# Changing an antibody Fv against a Bacteroidota toxin

The target is a toxin from Bacteroidota: MAKIRLSRKAIADLDGIWDYTVETWSEDQAVVYYRQIHTSILGLNRLPAFLEKKYEIIKPGLMGHKVGHHIIFYRKHRDGSIWVVRILHERMDYQRHLKATYGP

The starting Fv, with heavy and light chains each numbered sequentially: VH: EVQLVESGGGLVKPGGSLRLSCAASGYTDDWDFTHWVRQAPGKGLEWIGYIIIGIGKTHYNEKFKTRFTISVDKAKNSAYLQMNSLRAEDTAVYYCTRSRVGNRALLYWGQGTLVTVSS VL: DIQMTQSPSSLSASVGDRVTITCRASEDISNKLAWYQQKPGKVPKLLIYDASTLQTGVPSRFSGTGSGTDYTLTISSLQPEDVATYFCQQTKTTPLTFGQGTKLEIK

Predicted complex (target, then binder):
């Protein structure tokens, strides 16, 4: 079963991306960008292996997928489920943010 | 083509509550903006707020924010307007409308549902 | 909030007349303006968006012009079926706001 779940911090990351895009650009741009990220999350279970970047140095088993200016950080569990841990801007200090907010 | 159908209007006493429904059918895009707009009898149009059904994001006219809540049931492809603490001045025809991403002009309109707030 | 002011509030004209209705925004709306027609007893219908783009299915006698804060809806040759109240709406930012309406009658 290809269940995709978001951590509480990943949900908050999405809300923050929405708010920032609305404030900086427009509500229309927020829809476009949020849709792009949301669609990419729903596609993680079909992502070709060569598009998955490993972030083993940060956490064992941590994967990433770049969408626009953000990286979707996720883990694959043994039952085939996918857990989205964080969605961080590409220029953020990943190690600092992921260490502090790692979800299940 | 999108068809929008409002329902749930009626007579309510001041201080009461009412929930309006907006069912969408035909070709729909969950990423479009679904708006609520009202028109008092013989008066102009007033924008209440929107919801994006696919993601549940809302934005309200501050005039209504404390008394009105917009919500979604994705399974029914429907949006709702919960109206609380109703007043006589809330008497109006309530429309749901839809605009597309990139263009906030209100392209699709339902037929409206009448809400009357009277003692 | 961006306030929209229409002028005139009502007018009468004869079939065949050129009719103009104006709409002024309280600040620059960068051509993010829509026009609606509401015939008696009917729901509003989008005529024009982005100030000058005619919505599909709208007769070519309708046109929109303007920029900045000042916008105009023109009916080049008034027809009997154009009896309606006309509303402008700014589409630049929320809250979306409408003009108070212009009631058009045939004389």

None of these binders has been made or tested, so every structure and binding effect is a prediction.

## Trial 1: heavy I52Q

What happens when glutamine replaces heavy I52 in CDR-H2? The change scores below the starting design, which remains the template for further changes. A branched hydrophobic side chain becomes a polar amide, but neither version docks reliably, so contacts cannot explain the drop.

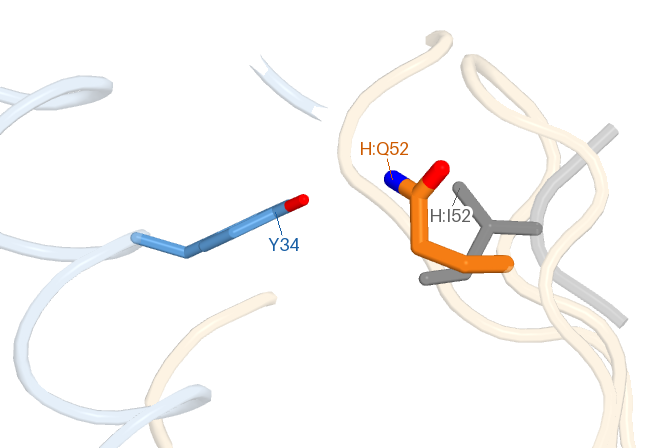
Heavy I52Q and target Y34, with the old binder laid onto the new pose, the old side chain gray, the new one orange and target residues blue. Here and below, any dashes link polar atoms that lie close in one sampled model; only those that persist from model to model count as bonds in the text.

## Trial 2: heavy R104H

How does histidine compare with arginine at heavy 104 in CDR-H3? The two score about level, and the template keeps R104. Histidine is shorter and mostly uncharged, but with the binding position uncertain in both models, the tie says little about charge here.

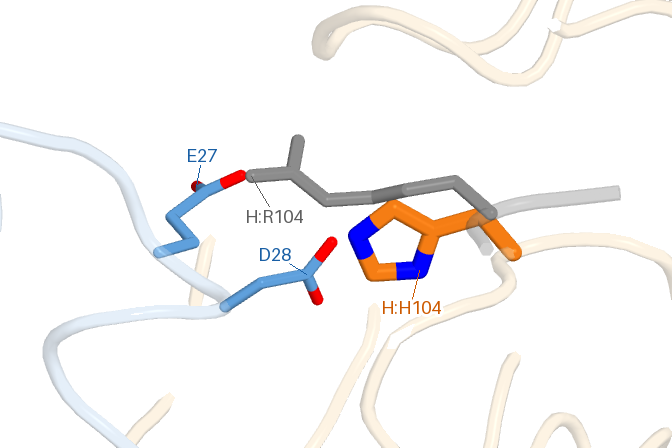
Heavy R104H with target E27 and D28.

## Trial 3: heavy G102N

What does adding a side chain at heavy G102 in CDR-H3 do? The modelled interaction gets weaker, so glycine stays. Neither pose is trustworthy. Asparagine takes up more room and narrows the backbone's choice of shapes, and either effect could be responsible.

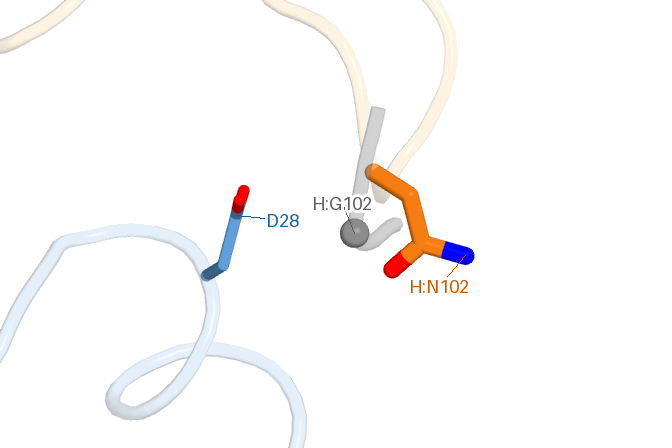
Heavy G102N with target D28.

## Trial 4: heavy F33K

How does the design respond to lysine at heavy 33 in CDR-H1? It scores below the template, and the change is dropped. A flat, nonpolar ring gives way to a flexible, charged chain. Lost packing is a plausible cause, though there are no dependable contacts to compare.

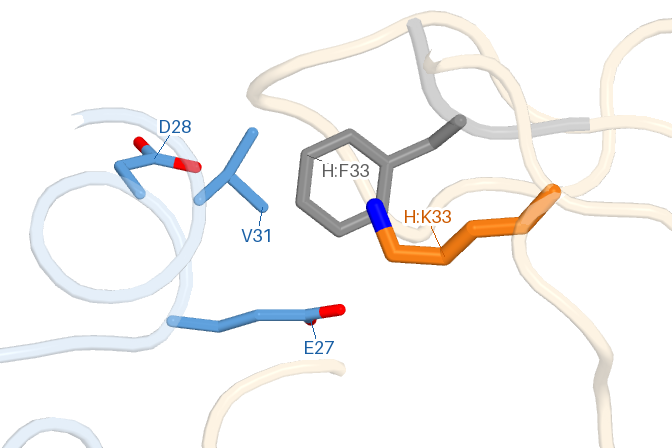
Heavy F33K with target E27, D28 and V31.

## Trial 5: heavy I55E

What follows from placing an acid at heavy I55 in CDR-H2? The predicted interaction weakens, and I55 is retained. Glutamate is much harder than isoleucine to shield from water, which could matter if this position is buried. The docking is too uncertain to tell.

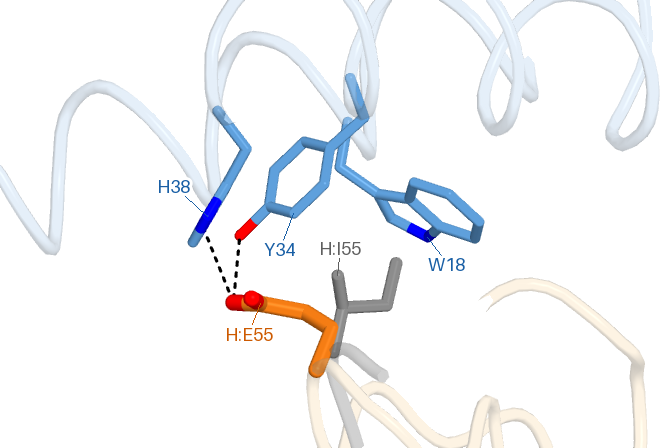
Heavy I55E with target W18, Y34 and H38.

## Trial 6: heavy F33V

How does valine fare at heavy 33? It scores below the template and is discarded, again without a settled pose. Since both a charged and a small hydrophobic replacement lose ground, the size or flat shape of phenylalanine may be what this position needs.

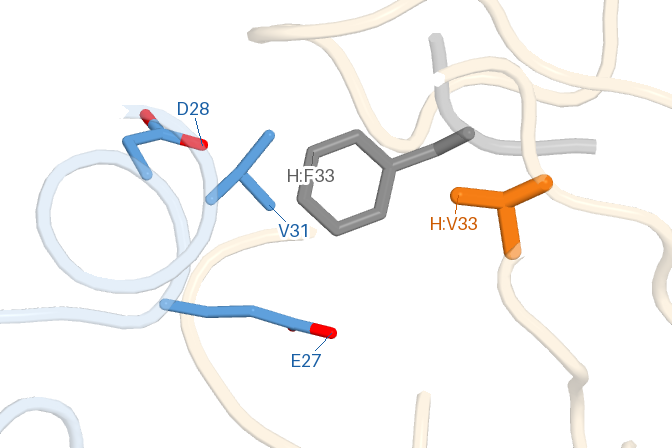
Heavy F33V with target E27, D28 and V31.

## Trial 7: heavy K57V

What is the effect of exchanging heavy K57 in CDR-H2 for valine? The modelled interaction is weaker, so lysine remains. Valine gives up both reach and positive charge, and the unreliable poses cannot show which matters more.

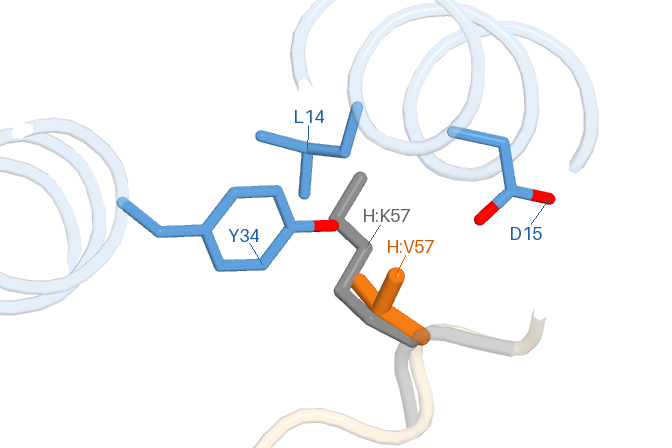
Heavy K57V with target L14, D15 and Y34, the old binder laid onto the new pose.

## Trial 8: heavy W31Q

Where does glutamine at heavy 31 in CDR-H1 leave the design? It falls below the template, which keeps W31. The amide offers far less nonpolar surface than tryptophan's double ring. That may explain the loss, although neither model places the antibody with confidence.

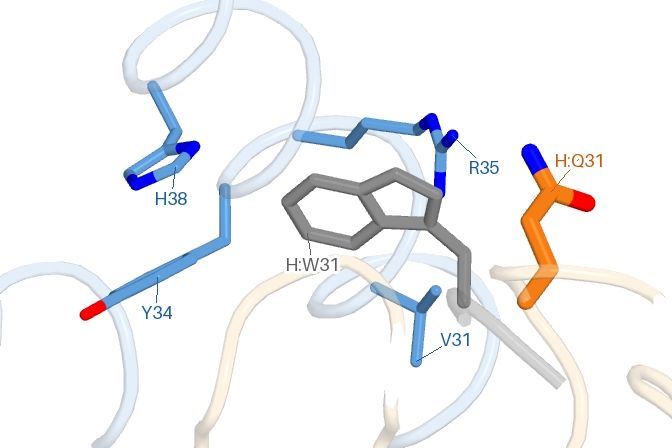
Heavy W31Q with target V31, Y34, R35 and H38.

## Trial 9: light T94F

What happens with phenylalanine in place of light T94 in CDR-L3? The modelled interaction gets stronger, and this design becomes the template. Where the threonine version had no reliable pose, F94 now rests against target E27. Glutamate has a nonpolar stem beneath its charged tip, and a ring that reaches farther than threonine may use that surface to help settle the complex.

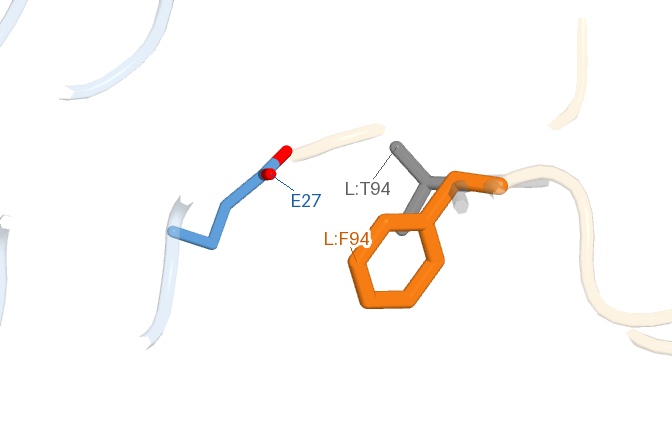
Light T94F with target E27.

## Trial 10: heavy R100K

How does lysine compare with arginine at heavy 100 in CDR-H3? It scores above the template, and K100 is carried forward alongside light F94. Arginine makes no consistent contact with the target, while lysine just grazes target D28. The slimmer side chain keeps the positive charge and may fit better near that acid, but so faint a contact explains little.

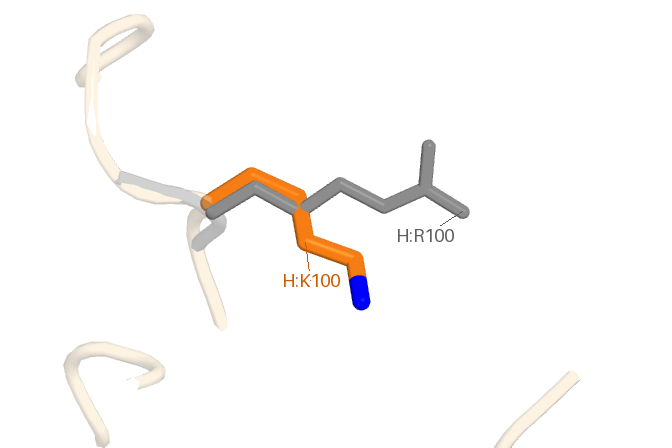
Heavy R100K, with no target residue close enough to be drawn.

## Trial 11: light T53S

What does trimming light T53 in CDR-L2 to serine do? The predicted interaction is essentially unchanged, so the template stands. Serine keeps the hydroxyl and loses a methyl group. Neither residue holds a contact with the target, which fits the even result.

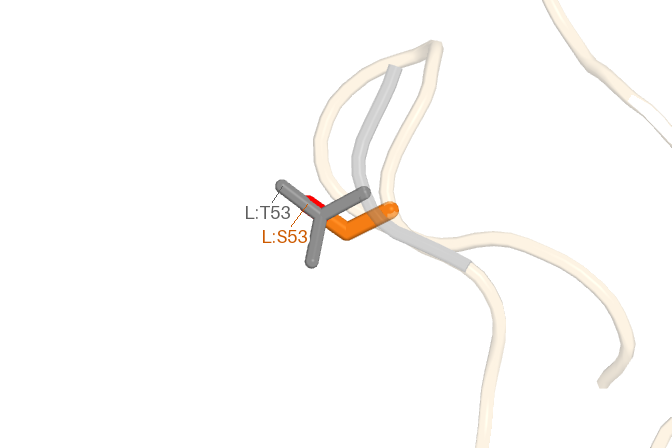
Light T53S, with no target residue close enough to be drawn.

## Trial 12: heavy Y50P

How does the design take proline at heavy 50 in CDR-H2? It scores far below the template, and tyrosine stays. Y50 lies against target E27, whereas the proline version no longer docks reliably at all. Proline removes the aromatic ring and also restricts the backbone, so it may disturb the base of the loop as well as the contact.

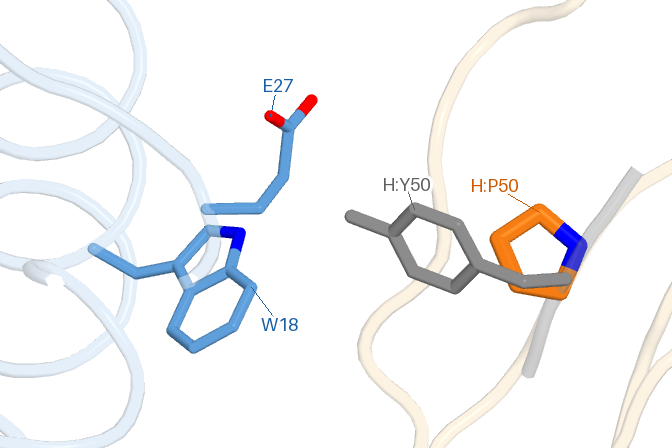
Heavy Y50P with target W18 and E27.

## Trial 13: heavy G54A

What comes of adding a methyl group at heavy G54 in CDR-H2? The modelled interaction gets much stronger, and A54 joins heavy K100 and light F94 in the template. Neither glycine nor alanine touches the target consistently. The new contact appears elsewhere, as heavy F33 packs against target D28. Alanine may limit the loop's flexibility and help neighbouring residues seat themselves, though the contacts alone do not account for so large a gain.

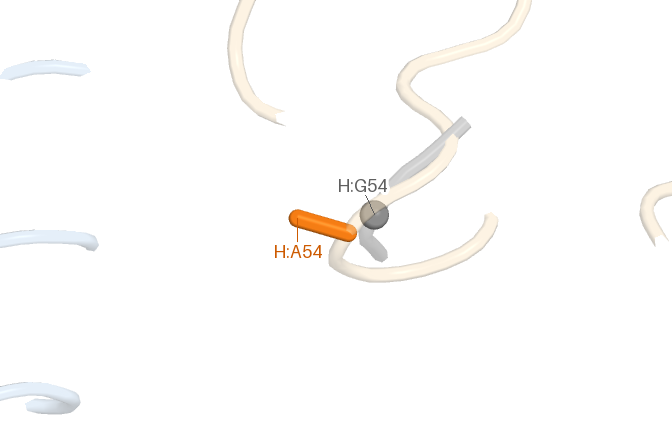
Heavy G54A, with no target residue close enough to be drawn.

## Trial 14: heavy W31F

How does a smaller aromatic ring perform at heavy 31? It scores below the template and is set aside. W31 spreads across target V31, Y34, R35 and H38. Phenylalanine keeps V31, R35 and H38 but loses Y34, and heavy F33 also slips away from target D28. Together with the glutamine result, this suggests that the helical patch favors tryptophan's full breadth.

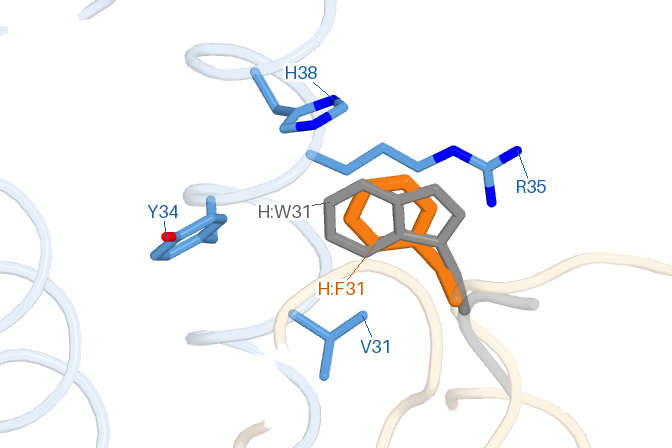
Heavy W31F with target V31, Y34, R35 and H38.

## Trial 15: heavy I52V

What happens when heavy I52 is shortened to valine? The design scores about the same, and the template keeps isoleucine. I52 sits against target W18, while valine only brushes target W18 and V31. Because valine is tolerated and glutamine scores lower on the starting design, branched hydrophobic character may matter more here than exact length.

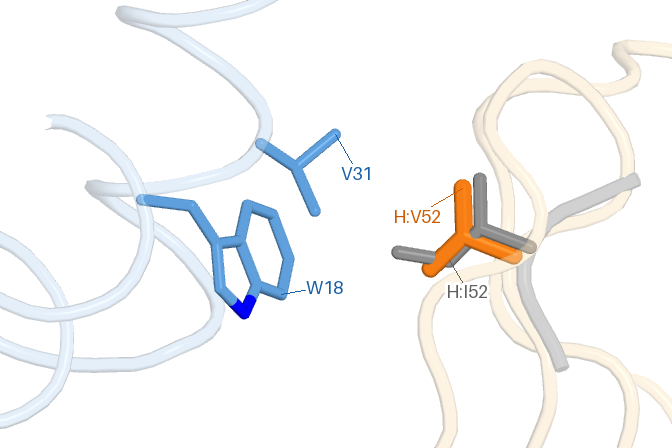
Heavy I52V with target W18 and V31.

## Trial 16: heavy Y50I

How does isoleucine compare with tyrosine at heavy 50? The modelled interaction weakens, so Y50 remains. In this template, tyrosine both hydrogen-bonds to target E27 and packs against it, whereas isoleucine makes no lasting target contact. Heavy I52 gains packing on target V31, and heavy R104 forms a salt bridge with target E27, but these evidently do not compensate. Like proline, isoleucine lacks the ring and hydroxyl that seem to suit this glutamate.

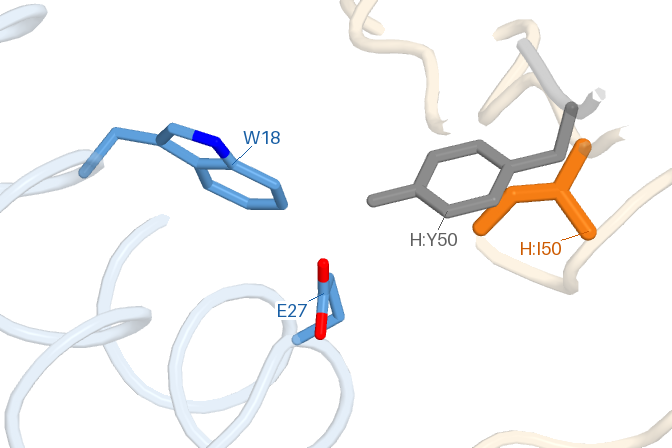
Heavy Y50I with target W18 and E27.

## Trial 17: light T53S

What does serine at light 53 do now that the template carries heavy A54? The design scores level with the template, and T53 stays. Neither side chain engages the target, so the methyl group appears unimportant in both backgrounds.

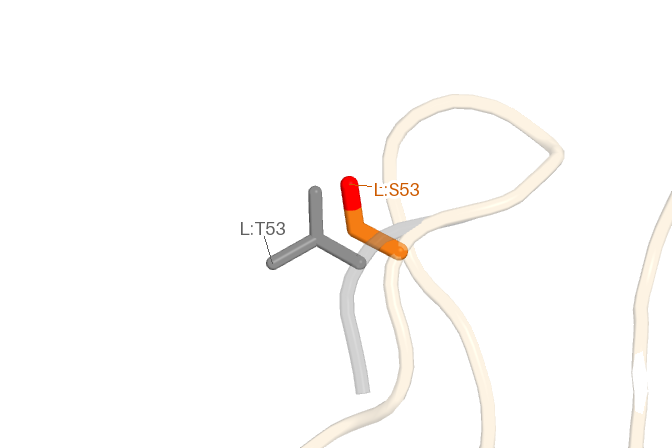
Light T53S, with no target residue near enough to appear.

## The resulting design

The best design carries light T94F + heavy R100K + heavy G54A. It scores far above the start and has a confidently predicted interface.

Its sequence is: VH: EVQLVESGGGLVKPGGSLRLSCAASGYTDDWDFTHWVRQAPGKGLEWIGYIIIAIGKTHYNEKFKTRFTISVDKAKNSAYLQMNSLRAEDTAVYYCTRSKVGNRALLYWGQGTLVTVSS VL: DIQMTQSPSSLSASVGDRVTITCRASEDISNKLAWYQQKPGKVPKLLIYDASTLQTGVPSRFSGTGSGTDYTLTISSLQPEDVATYFCQQTKTFPLTFGQGTKLEIK

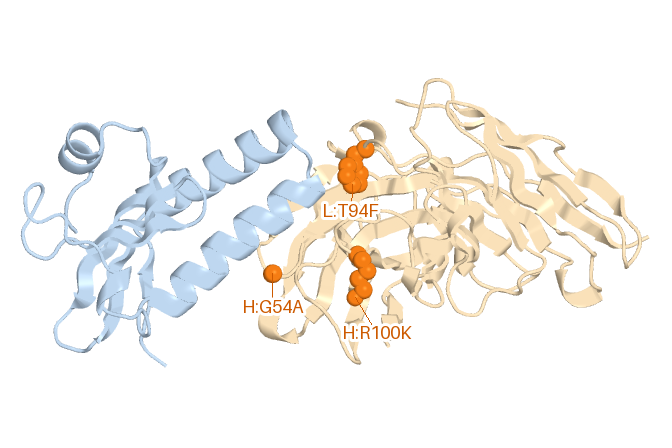
The whole final complex, with the target pale blue, the binder pale orange and the side chains that differ from the start as orange spheres.

## What this target wants from a binder

The predictions favor broad nonpolar side chains against the target's helices. Heavy W31 covers target V31, Y34, R35 and H38, and heavy F33 meets target E27, D28 and V31. Branched hydrophobic residues suit the area around target W18, where heavy I52 and I55 both pack, with I55 also reaching target Y34.

The target's acids are predicted to take both packing and polar partners. Target E27 receives hydrogen bonds from heavy Y50 and H59 and lies against the rings of heavy Y50 and light F94. Target D28 is met by heavy V101, which also touches target V31, by a backbone hydrogen bond from heavy G102, and by a salt bridge from heavy R104. Further salt bridges join heavy D29 to target R35 and heavy K57 to target D15, with K57 also lying along target W18. Not every charge is shown to be necessary: histidine matches arginine at heavy 104, though only in the uncertainly docked starting design.

The models also favor alanine at heavy 54 and lysine at heavy 100, despite little or no direct contact. They disfavor giving up the large rings at heavy 31, 33 and 50. With less certainty, they argue against polar replacements at heavy 52 and 55, valine at heavy 57 and asparagine at heavy 102.